# An antibody Fv against a replication initiator A domain

The target was a replication initiator A N-terminal domain-containing protein from Eubacteriales: MKFNYIYGKQAEQYDYLYIPKAFMKEELFKSMTASAKIMYAVLMEKQQKSVEMGWIDEKDHAYILANIVAIGTELNWDEAEVLAAVEELERFGLVEIAEKSEDIKLYLKRFV

The starting antibody Fv had these heavy and light variable domains: VH: DVQLQESGPGLVKPSQSLSLTCTVTGYSISSINKLNWIRQFPGNKLEWMGYIDYRGSTVYNPSLKSRISITRDTSKNQFFLQLNSVTTEDTATYYCAIYDFSKQYWGQGTLVTVSA VL: DIVLTQSPTIMSVSPGEKVTLTCSASSSVNQAFMYWYQQKPGSSPKVWIYSMSRLASGVPARFSGSGSGTSYSLTISSMEAEDAASYFCLQESSTPYTFGGGTKLELK

Backbone model:
């Protein structure tokens, strides 16, 4: 792979993960790790697919089925790093763990 | 319905080993968790001793690293503490606890007295 | 090791008064991993507040938690007799996990 300058007429060509700027601005998130911020963005991307996947419970709450190994492969993180980031989000209140089986069933929370 | 029960000798002589068992009901210790030992000294000071996680990996308090061993038996749904070369300063109430993400389950504690 | 300091060791408070218990850390702590425990004589410690400000199940709404970095507090808006207990802070931000020395809260 070669790396070049970005020229002024080039269109945007990359996929992006979107990290809420609130994580950098709000006092509540002052101590949040970079790994947790990245994990939130990854989970938010998966959340956008929840309707397509039918991941909606009886109360119309959208959920995610998080495969820890698959997420680790996607991010080049080991399983312990993935779980630590998910745990940090749960501690902050941004994730609620519903079930733990082959996948972790979880609810992602919005920040307002 | 999650219950943790500590068991083992209440009296141990100096220089011997302290061995405790935590028996768990209503929760599978092979799920994603950290299985912890905490002790409380006379005078109420609390000390985290270490954990073993669901993968079998251990993390110990450095103050105890050369003396402590935490193990588990998932088939019996039990985990164990061994503290070697005890002194009277190891007299404490010993608690087992499961950390399941932010949720915690604690045993009722067992007093271990180290005395000649 | 992160040292958590709680002062005073004993605090006497009249019924209905506002109570503020403090916990100071020797270095910055991720607030998401700050806990408060309540312990009454003869019982194990109970999680009272987790993740700095989140109340454990069954904890009365008169309790609240706040803080960031090196400074944390537990507040009781109006002291009740049942609140008399020892309170400990704990950090799980880095190993070894460490407890504060505790504050014994007494009803005056």
């Amino acid at each position: 792979m070669k790396f070049n300058y970005i020229y002024g007429k080039q269109a945007e060509q990359y996929d992006y993960l979107y990290i809420p700027k609130a994580f950098m601005k709000e006092e509540l998130f002052k101590s949040m790790t970079a790994s947790a911020k990245i994990m939130y963005a990854v989970l938010m991307e998966k959340q956008q697919k929840s309707v397509e996947m039918g991941w909606i419970d009886e109360k119309d709450h959208a959920y995610i089925l998080a495969n820890i190994v698959a997420i680790g492969t996607e991010l080049n993180w080991d399983e312990a790093e993935v779980l630590a980031a998910v745990e940090e989000l749960e501690r902050f209140g941004l994730v609620e763990i519903a079930e733990k089986s082959e996948d972790i069933k979880l609810y992602l929370k919005r920040f307002v | 319905d999650v219950q943790l029960q500590e068991s083992g000798p209440g009296l141990v002589k100096p220089s011997q080993s302290l061995s405790l068992t935590c028996t768990v009901t209503g929760y599978s210790i092979s799920s994603i968790n950290k299985l912890n030992w905490i002790r409380q000294f006379p005078g109420n000071k609390l000390e985290w001793m270490g954990y073993i996680d669901y993968r079998g990996s251990t993390v110990y308090n450095p103050s105890l690293k050369s003396r402590i061993s935490i193990t588990r038996d998932t088939s019996k749904n039990q985990f164990f503490l061994q503290l070697n070369s005890v002194t009277t300063e190891d007299t404490a109430t010993y608690y087992c606890a499961i950390y399941d993400f932010s949720k915690q389950y604690w045993g009722q504690g067992t007093l271990v007295t180290v005395s000649a | 090791d992160i040292v958590l300091t709680q002062s005073p060791t004993i605090m006497s408070v009249s019924p209905g008064e506002k109570v503020t218990l403090t916990c100071s850390a020797s270095s910055s702590v991720n607030q998401a991993f700050m806990y408060w425990y309540q312990q009454k004589p003869g019982s194990s410690p109970k999680v009272w507040i987790y993740s700095m400000s989140r109340l454990a199940s069954g904890v009365p709404a008169r309790f609240s938690g706040s803080g960031s970095g090196t400074s944390y507090s537990l507040t009781i808006s109006s002291m009740e007799a049942e609140d008399a207990a020892s309170y400990f802070c704990l950090q799980e931000s880095s190993t070894p996990y460490t407890f504060g020395g505790g504050t014994k809260l007494e009803l005056k």

The site centred on a helical stretch of the target from Glu79 to Phe92, flanked by a loop carrying Leu28 and Ser31 and by strand residues Ile97, Lys100 and Ile104. Every structure and binding verdict here came from computation, not experiment. Residues are numbered sequentially along each chain, without an antibody numbering scheme. Each variant was built on and compared with the incumbent, the best design up to that point.

## The central helix and its edge

Heavy F101Q with light S51N was predicted to diminish binding sharply. Heavy Phe101 had rested against target Val86, Glu87, Ile97 and Lys100, while light Ser51 hydrogen-bonded to the Arg91 backbone. The variant could not be placed reliably, so its contacts were unknown. Glutamine may have been a poor substitute for a ring on this partly hydrophobic patch.

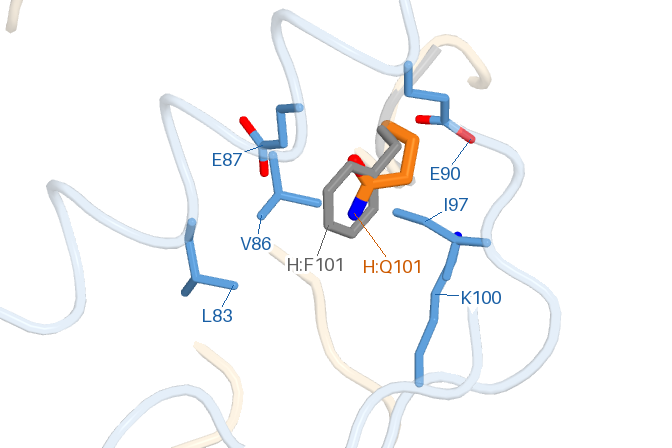
Heavy F101Q is shown near Val86, Glu87, Ile97 and Lys100, with the old side chain gray, the new one orange and target residues blue. In every panel, a dashed line is a polar contact in that particular model; the text counts only contacts that most of the models share.

Predicted binding was also greatly reduced by heavy S31N/R55H. Heavy Ser31 had only grazed target Lys100, and heavy Arg55 lay at the fringe of Glu79 and Ala80. No dependable model emerged, and such light contacts did not explain so large a loss.

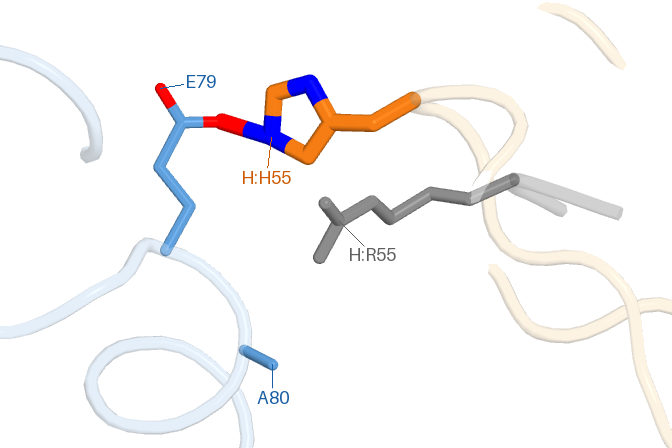
Heavy R55H is shown beside target Glu79 and Ala80.

## Light CDR1 and the target loop

Light N30D/R54K lowered predicted binding steeply and left the complex uncertain. Light Asn30 had hydrogen-bonded to target Glu88 and the Ser31 backbone, and light Arg54 to the Glu90 backbone. Aspartate lacks asparagine's side-chain hydrogen-bond donor and could repel Glu88, while lysine is shorter than arginine. Either replacement might have mattered.

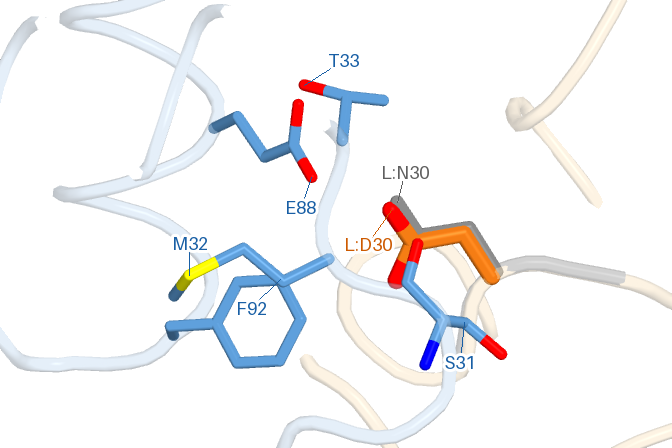
Light N30D is overlaid on the incumbent's pose near target Ser31 and Glu88.

With light N30E/Q31R, predicted binding again fell far below the incumbent's. This variant also put an acid where light Asn30 had met target Glu88, and it replaced light Gln31, which had hydrogen-bonded to the Leu28 backbone. Charge repulsion was plausible, but no trustworthy structure was available to check.

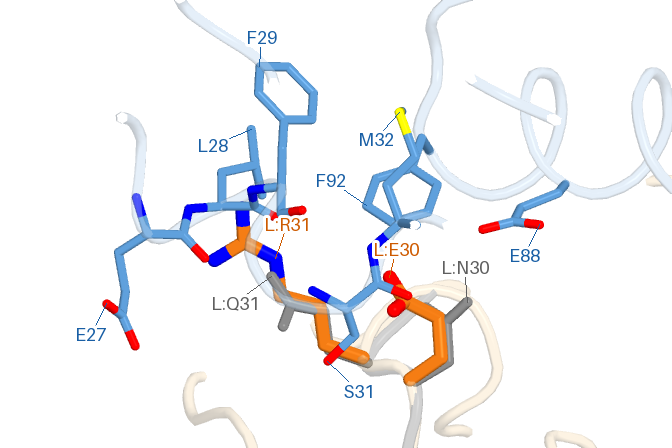
Light N30E/Q31R is overlaid on the incumbent's pose near target Leu28, Ser31 and Glu88.

Heavy L35W/K103E/Q104E with light Q31S was predicted to diminish binding severely, with no settled binding mode. Of these positions, only light Gln31 had made steady contact, and serine might have been too short to reach target Leu28. The bulky tryptophan or the added acids near an acidic helix could equally have been responsible.

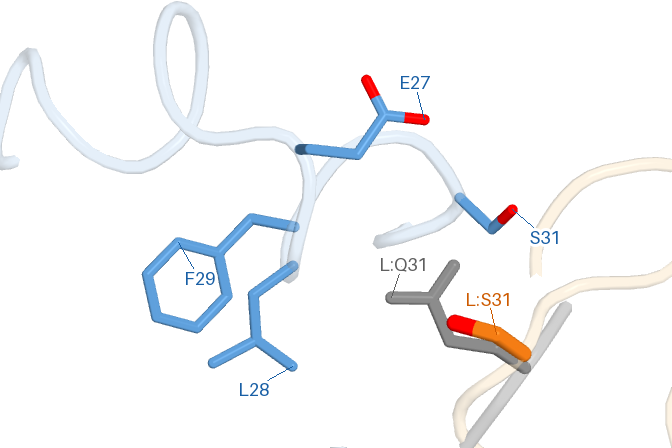
Light Q31S is overlaid on the incumbent's pose near target Glu27, Leu28 and Ser31.

## The face from Glu79 to Arg91

A large drop in predicted binding followed heavy Y54Q/S102F with light Y35Q/S51Y. Heavy Tyr54 had hydrogen-bonded to target Glu79 and leaned on Leu83, heavy Ser102 had bonded to Glu90, and light Tyr35 and Ser51 had both held Arg91. The new arrangement was unresolved, but removing contacting rings while adding others at small polar positions probably spoiled the fit.

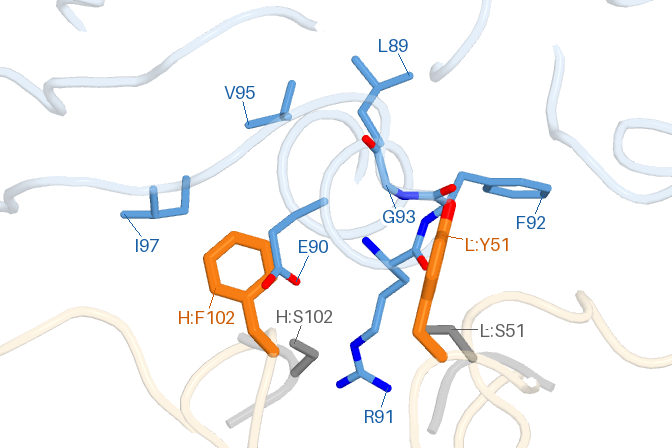
Heavy S102F and light S51Y are overlaid on the incumbent's pose near target Glu90, Arg91 and Phe92.

Heavy I32M/Y54R with light Q31N/F33M left predicted binding much reduced and the orientation in doubt. Heavy Ile32 had nestled against target Leu83 and Ile104, next to heavy Tyr54, and light Phe33 had covered Glu87, Glu88 and Arg91. Flexible side chains may have matched these surfaces less well, and the shorter light Asn31 may have missed Leu28.

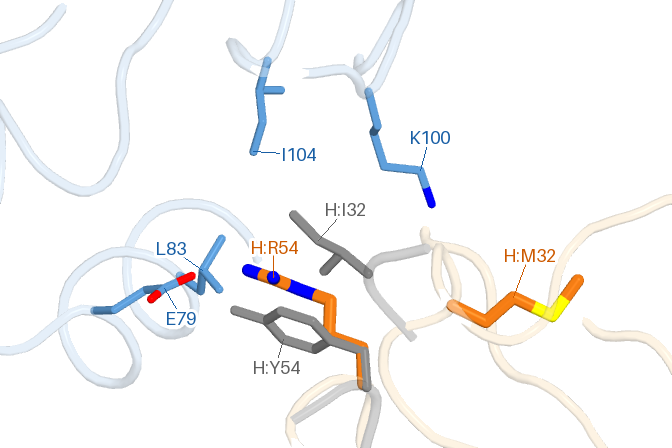
Heavy I32M/Y54R is overlaid on the incumbent's pose near target Glu79, Leu83 and Ile104.

Heavy L35F/D53T with light Q31T/M52A was likewise predicted to diminish binding greatly. The only steady contact at stake was the bond from light Gln31 to the target Leu28 backbone. The other replacements could have acted through the antibody's own structure, but the model was too uncertain to tell.

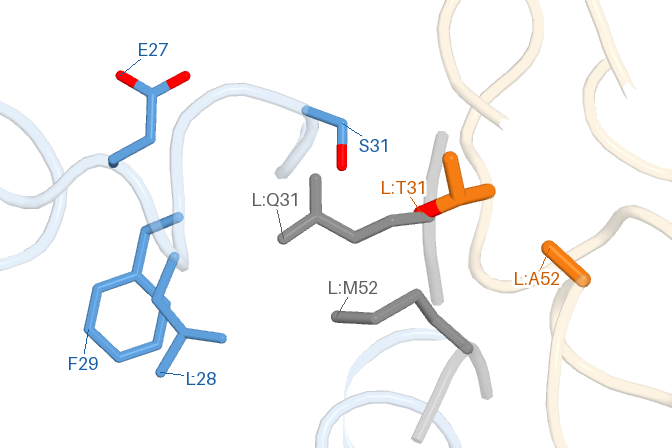
Light Q31T/M52A is shown with target Glu27, Leu28, Phe29 and Ser31.

For heavy I32L/S102R, predicted binding was far weaker, and no convincing complex formed. Leucine branches differently from isoleucine and may have fitted target Leu83 and Ile104 poorly. Arginine could in principle pair with Glu90, but it is much larger than heavy Ser102 and would bring positive charge close to Arg91.

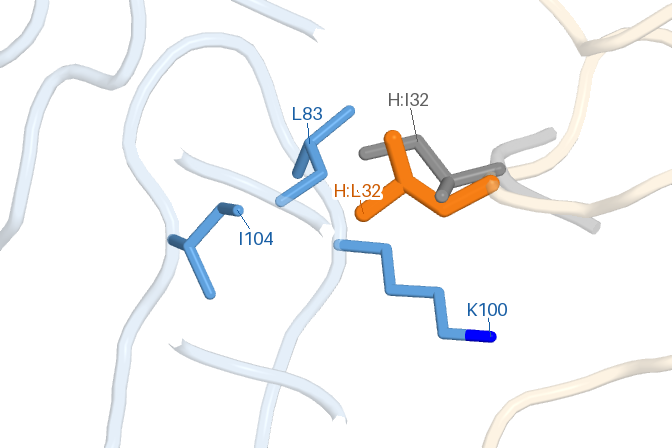
Heavy I32L is shown beside target Leu83, Lys100 and Ile104.

## Around Arg91 and Phe92

Light Q31I/F33Y was predicted to boost binding and became the incumbent. Light Ile31 gave up glutamine's hydrogen bond to target Leu28, instead packing against Leu28 and Phe92 and bonding to Ser31 through its own backbone. Light Tyr33 stayed on Glu88 and Arg91 but left Glu87, and light Asn30 gained a bond to the Ser31 side chain. The new hydrophobic packing was a plausible cause, although neither replacement was tested alone.

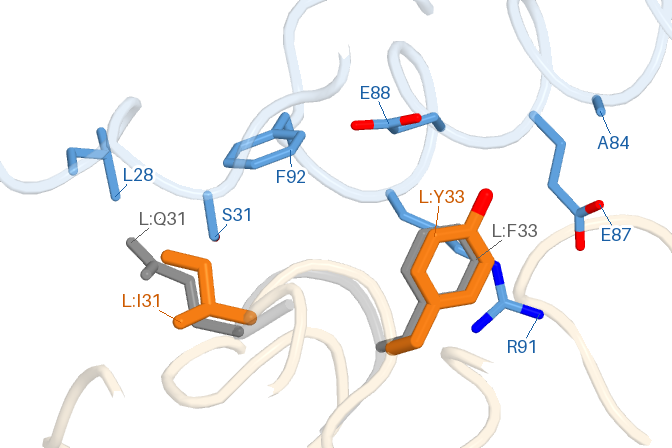
Light Q31I/F33Y is shown among target Leu28, Ser31, Glu88, Arg91 and Phe92.

Heavy S31T with light E92D reduced predicted binding drastically and gave no reliable placement. Heavy Ser31 had merely brushed target Lys100, whereas light Glu92 had formed a salt bridge with Arg91. Aspartate keeps that charge with less reach, which might have mattered in this background.

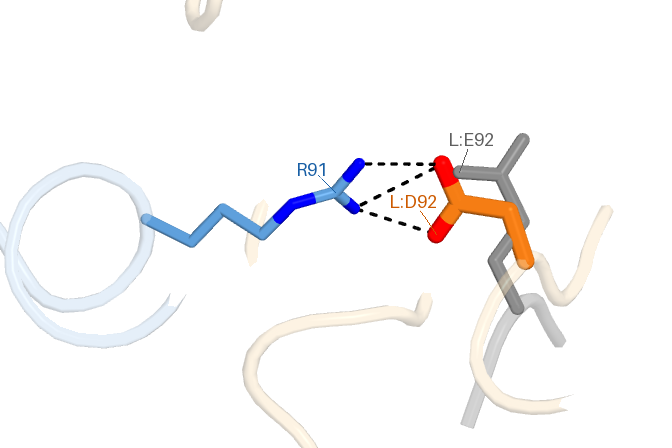
Light E92D is shown opposite target Arg91.

Heavy S31T/L35G/D53T with light E92D improved predicted binding, and all four replacements passed into the new incumbent. Light Asp92 kept the salt bridge to target Arg91, so aspartate could reach after all. Heavy Tyr27 gained a hydrogen bond to Lys100, and light Ala32 gained a backbone bond and packing with Arg91. Heavy Thr31 still only skimmed Lys100.

Only heavy L35G/D53T separated this variant from the previous one, yet neither position touched the target steadily. The pair presumably acted indirectly, perhaps by letting the loops settle differently.

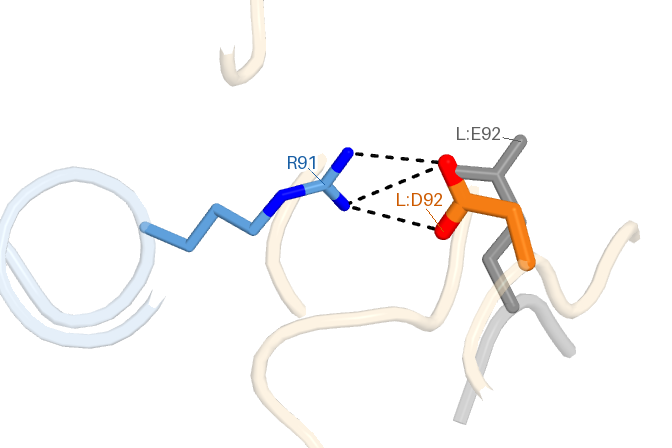
Light E92D is shown in this variant with target Arg91.

Heavy D100S with light Y33R/S51T/R54H was predicted to diminish binding substantially, leaving the complex ill defined. It removed the acid that paired heavy Asp100 with target Lys100 and put a positive charge where light Tyr33 had lain on Arg91. It also altered light Ser51 and Arg54, which had bonded to the backbone at the helix end. Any of these could have contributed.

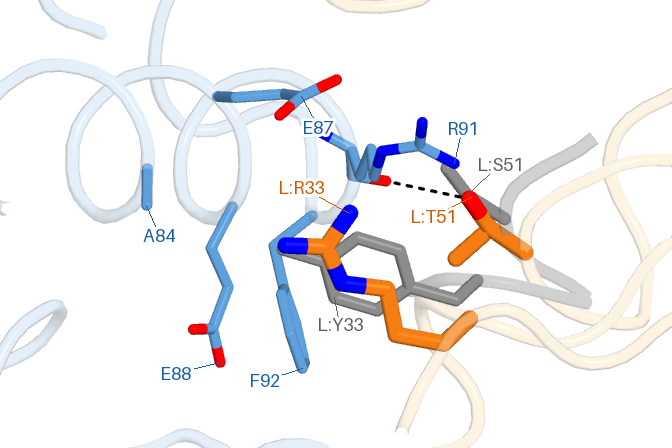
Light Y33R/S51T is shown near target Glu87, Glu88, Arg91 and Phe92.

Predicted binding was essentially unchanged by heavy T31S with light Y33F, so the incumbent stayed. Heavy Ser31 hydrogen-bonded to target Lys100, and light Phe33 extended its packing from Arg91 to Glu87 and Glu88. Both replacements restored starting residues, suggesting that neither heavy Thr31 nor light Tyr33 was essential, unless their effects cancelled.

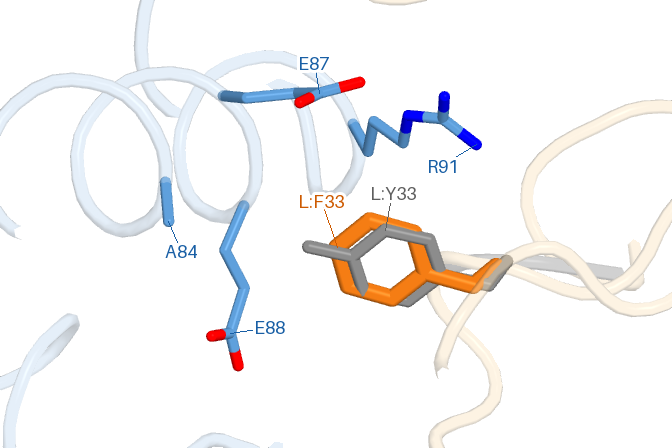
Light Y33F is shown against target Ala84, Glu87, Glu88 and Arg91.

## The polar contacts at either end of the helix

Heavy S102Y with light N30V/A32S/R54L cut predicted binding heavily. Valine and leucine could not supply the side-chain hydrogen bonds of light Asn30 and Arg54. Tyrosine may have crowded target Glu90, and serine added polarity where light Ala32 had touched Arg91 and Phe92. Without a credible structure, these explanations could not be separated.

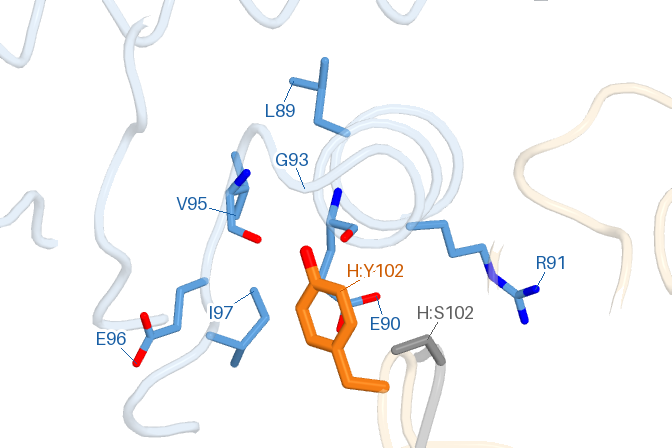
Heavy S102Y is overlaid on the incumbent's pose near target Glu90, Arg91 and Ile97.

Heavy R55N with light I31H was predicted to diminish binding by a wide margin. In the incumbent, heavy Arg55 formed a salt bridge with target Glu79, and light Ile31 sat against Leu28 and Phe92. The variant's position was uncertain, but neutral asparagine could not keep that bridge, and the more polar histidine probably suited the hydrophobic patch less well.

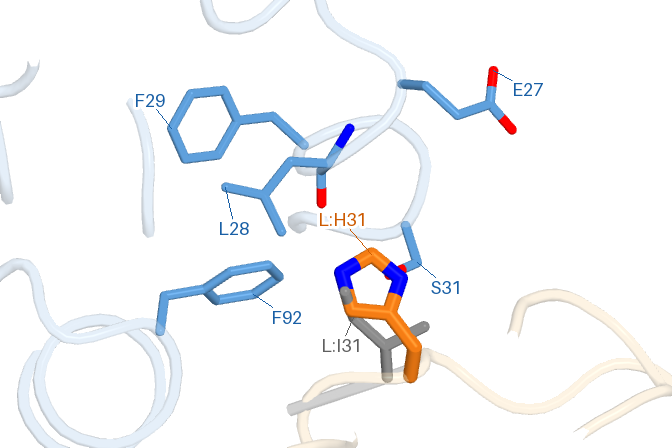
Light I31H is overlaid on the incumbent's pose near target Leu28, Ser31 and Phe92.

Predicted binding was reduced by heavy R55L with light Y33F. Heavy Leu55 made only glancing contact with target Glu79, and heavy Tyr54 lost its bond to the same residue. Light Ile31 slipped off Phe92, and light Ala32 lost its backbone bond to Arg91. Light Phe33 again reached Glu87 and Glu88, and heavy Lys34 paired with Glu87, but light Asp92 came unfavorably close to that acid. Since light Y33F had been tolerated earlier, heavy R55L was the likelier cause.

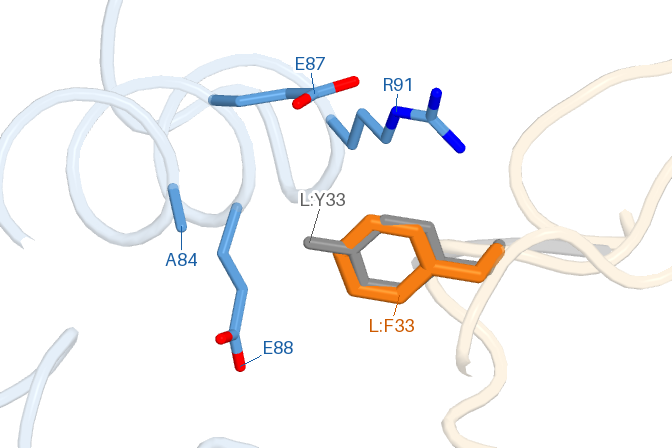
Light Y33F is shown in this variant beside target Glu87, Glu88 and Arg91.

Heavy S102T with light R54P brought a large reduction in predicted binding and no well-defined complex. Threonine retains a hydroxyl, but its methyl may have hindered the bonding of heavy Ser102 to target Glu90. Proline could not reproduce the bonds from light Arg54 to the Glu90 and Arg91 backbone, and might have distorted the loop.

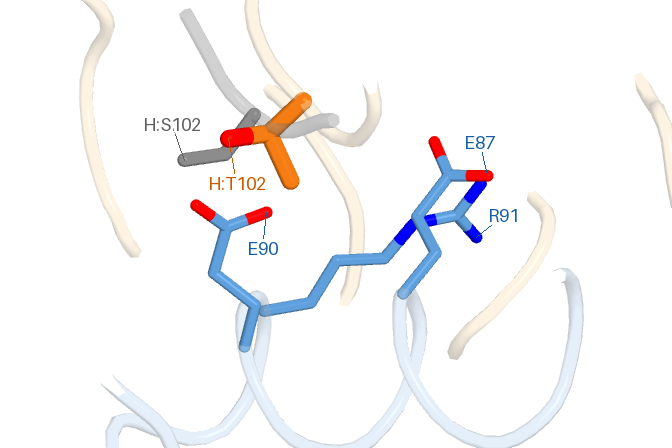
Heavy S102T is shown near target Glu87, Glu90 and Arg91.

## What the target wanted

The best design carried heavy S31T/L35G/D53T and light Q31I/F33Y/E92D. Its predicted binding was greatly improved over the start, with moderate confidence in the modelled interface.

Its sequences were: VH: DVQLQESGPGLVKPSQSLSLTCTVTGYSISTINKGNWIRQFPGNKLEWMGYITYRGSTVYNPSLKSRISITRDTSKNQFFLQLNSVTTEDTATYYCAIYDFSKQYWGQGTLVTVSA VL: DIVLTQSPTIMSVSPGEKVTLTCSASSSVNIAYMYWYQQKPGSSPKVWIYSMSRLASGVPARFSGSGSGTSYSLTISSMEAEDAASYFCLQDSSTPYTFGGGTKLELK

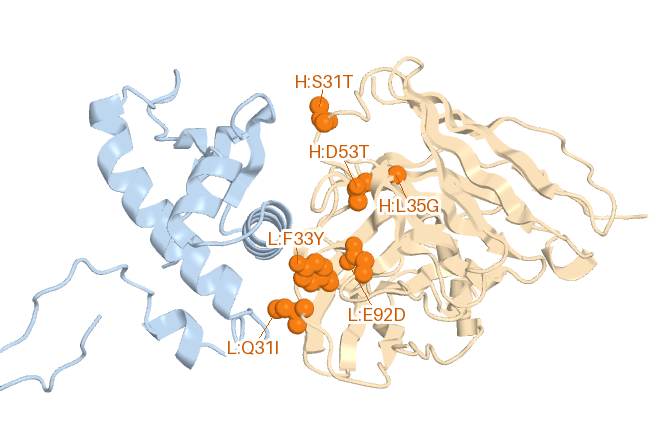
The whole final complex is shown with the target pale blue, the binder pale orange and side chains that differ from the start as orange spheres.

The predictions favored surrounding target Arg91 with an aromatic ring at light 33, tyrosine at light 35, a small light Ala32 and an acid at light 92. Hydrophobic side chains suited the patches on either side: light Ile31 on Leu28 and Phe92, heavy Phe101 on Val86 and Ile97, and heavy Ile32 and Tyr54 on Leu83.

The favored polar partners were heavy Arg55 for target Glu79, heavy Asp100 and Tyr27 for Lys100, heavy Ser102 for Glu90, and light Asn30 for Ser31 and Glu88. Light Ser51 and Arg54 bonded to the backbone at the helix end. Heavy Gly35 and Thr53 appeared to help together without steady contact.

The predictions discouraged acids at light 30, larger residues at heavy 102 or light 51, and loss of the arginines at heavy 55 and light 54. Because replacements always came in groups, these were patterns across variants rather than proven effects of single residues.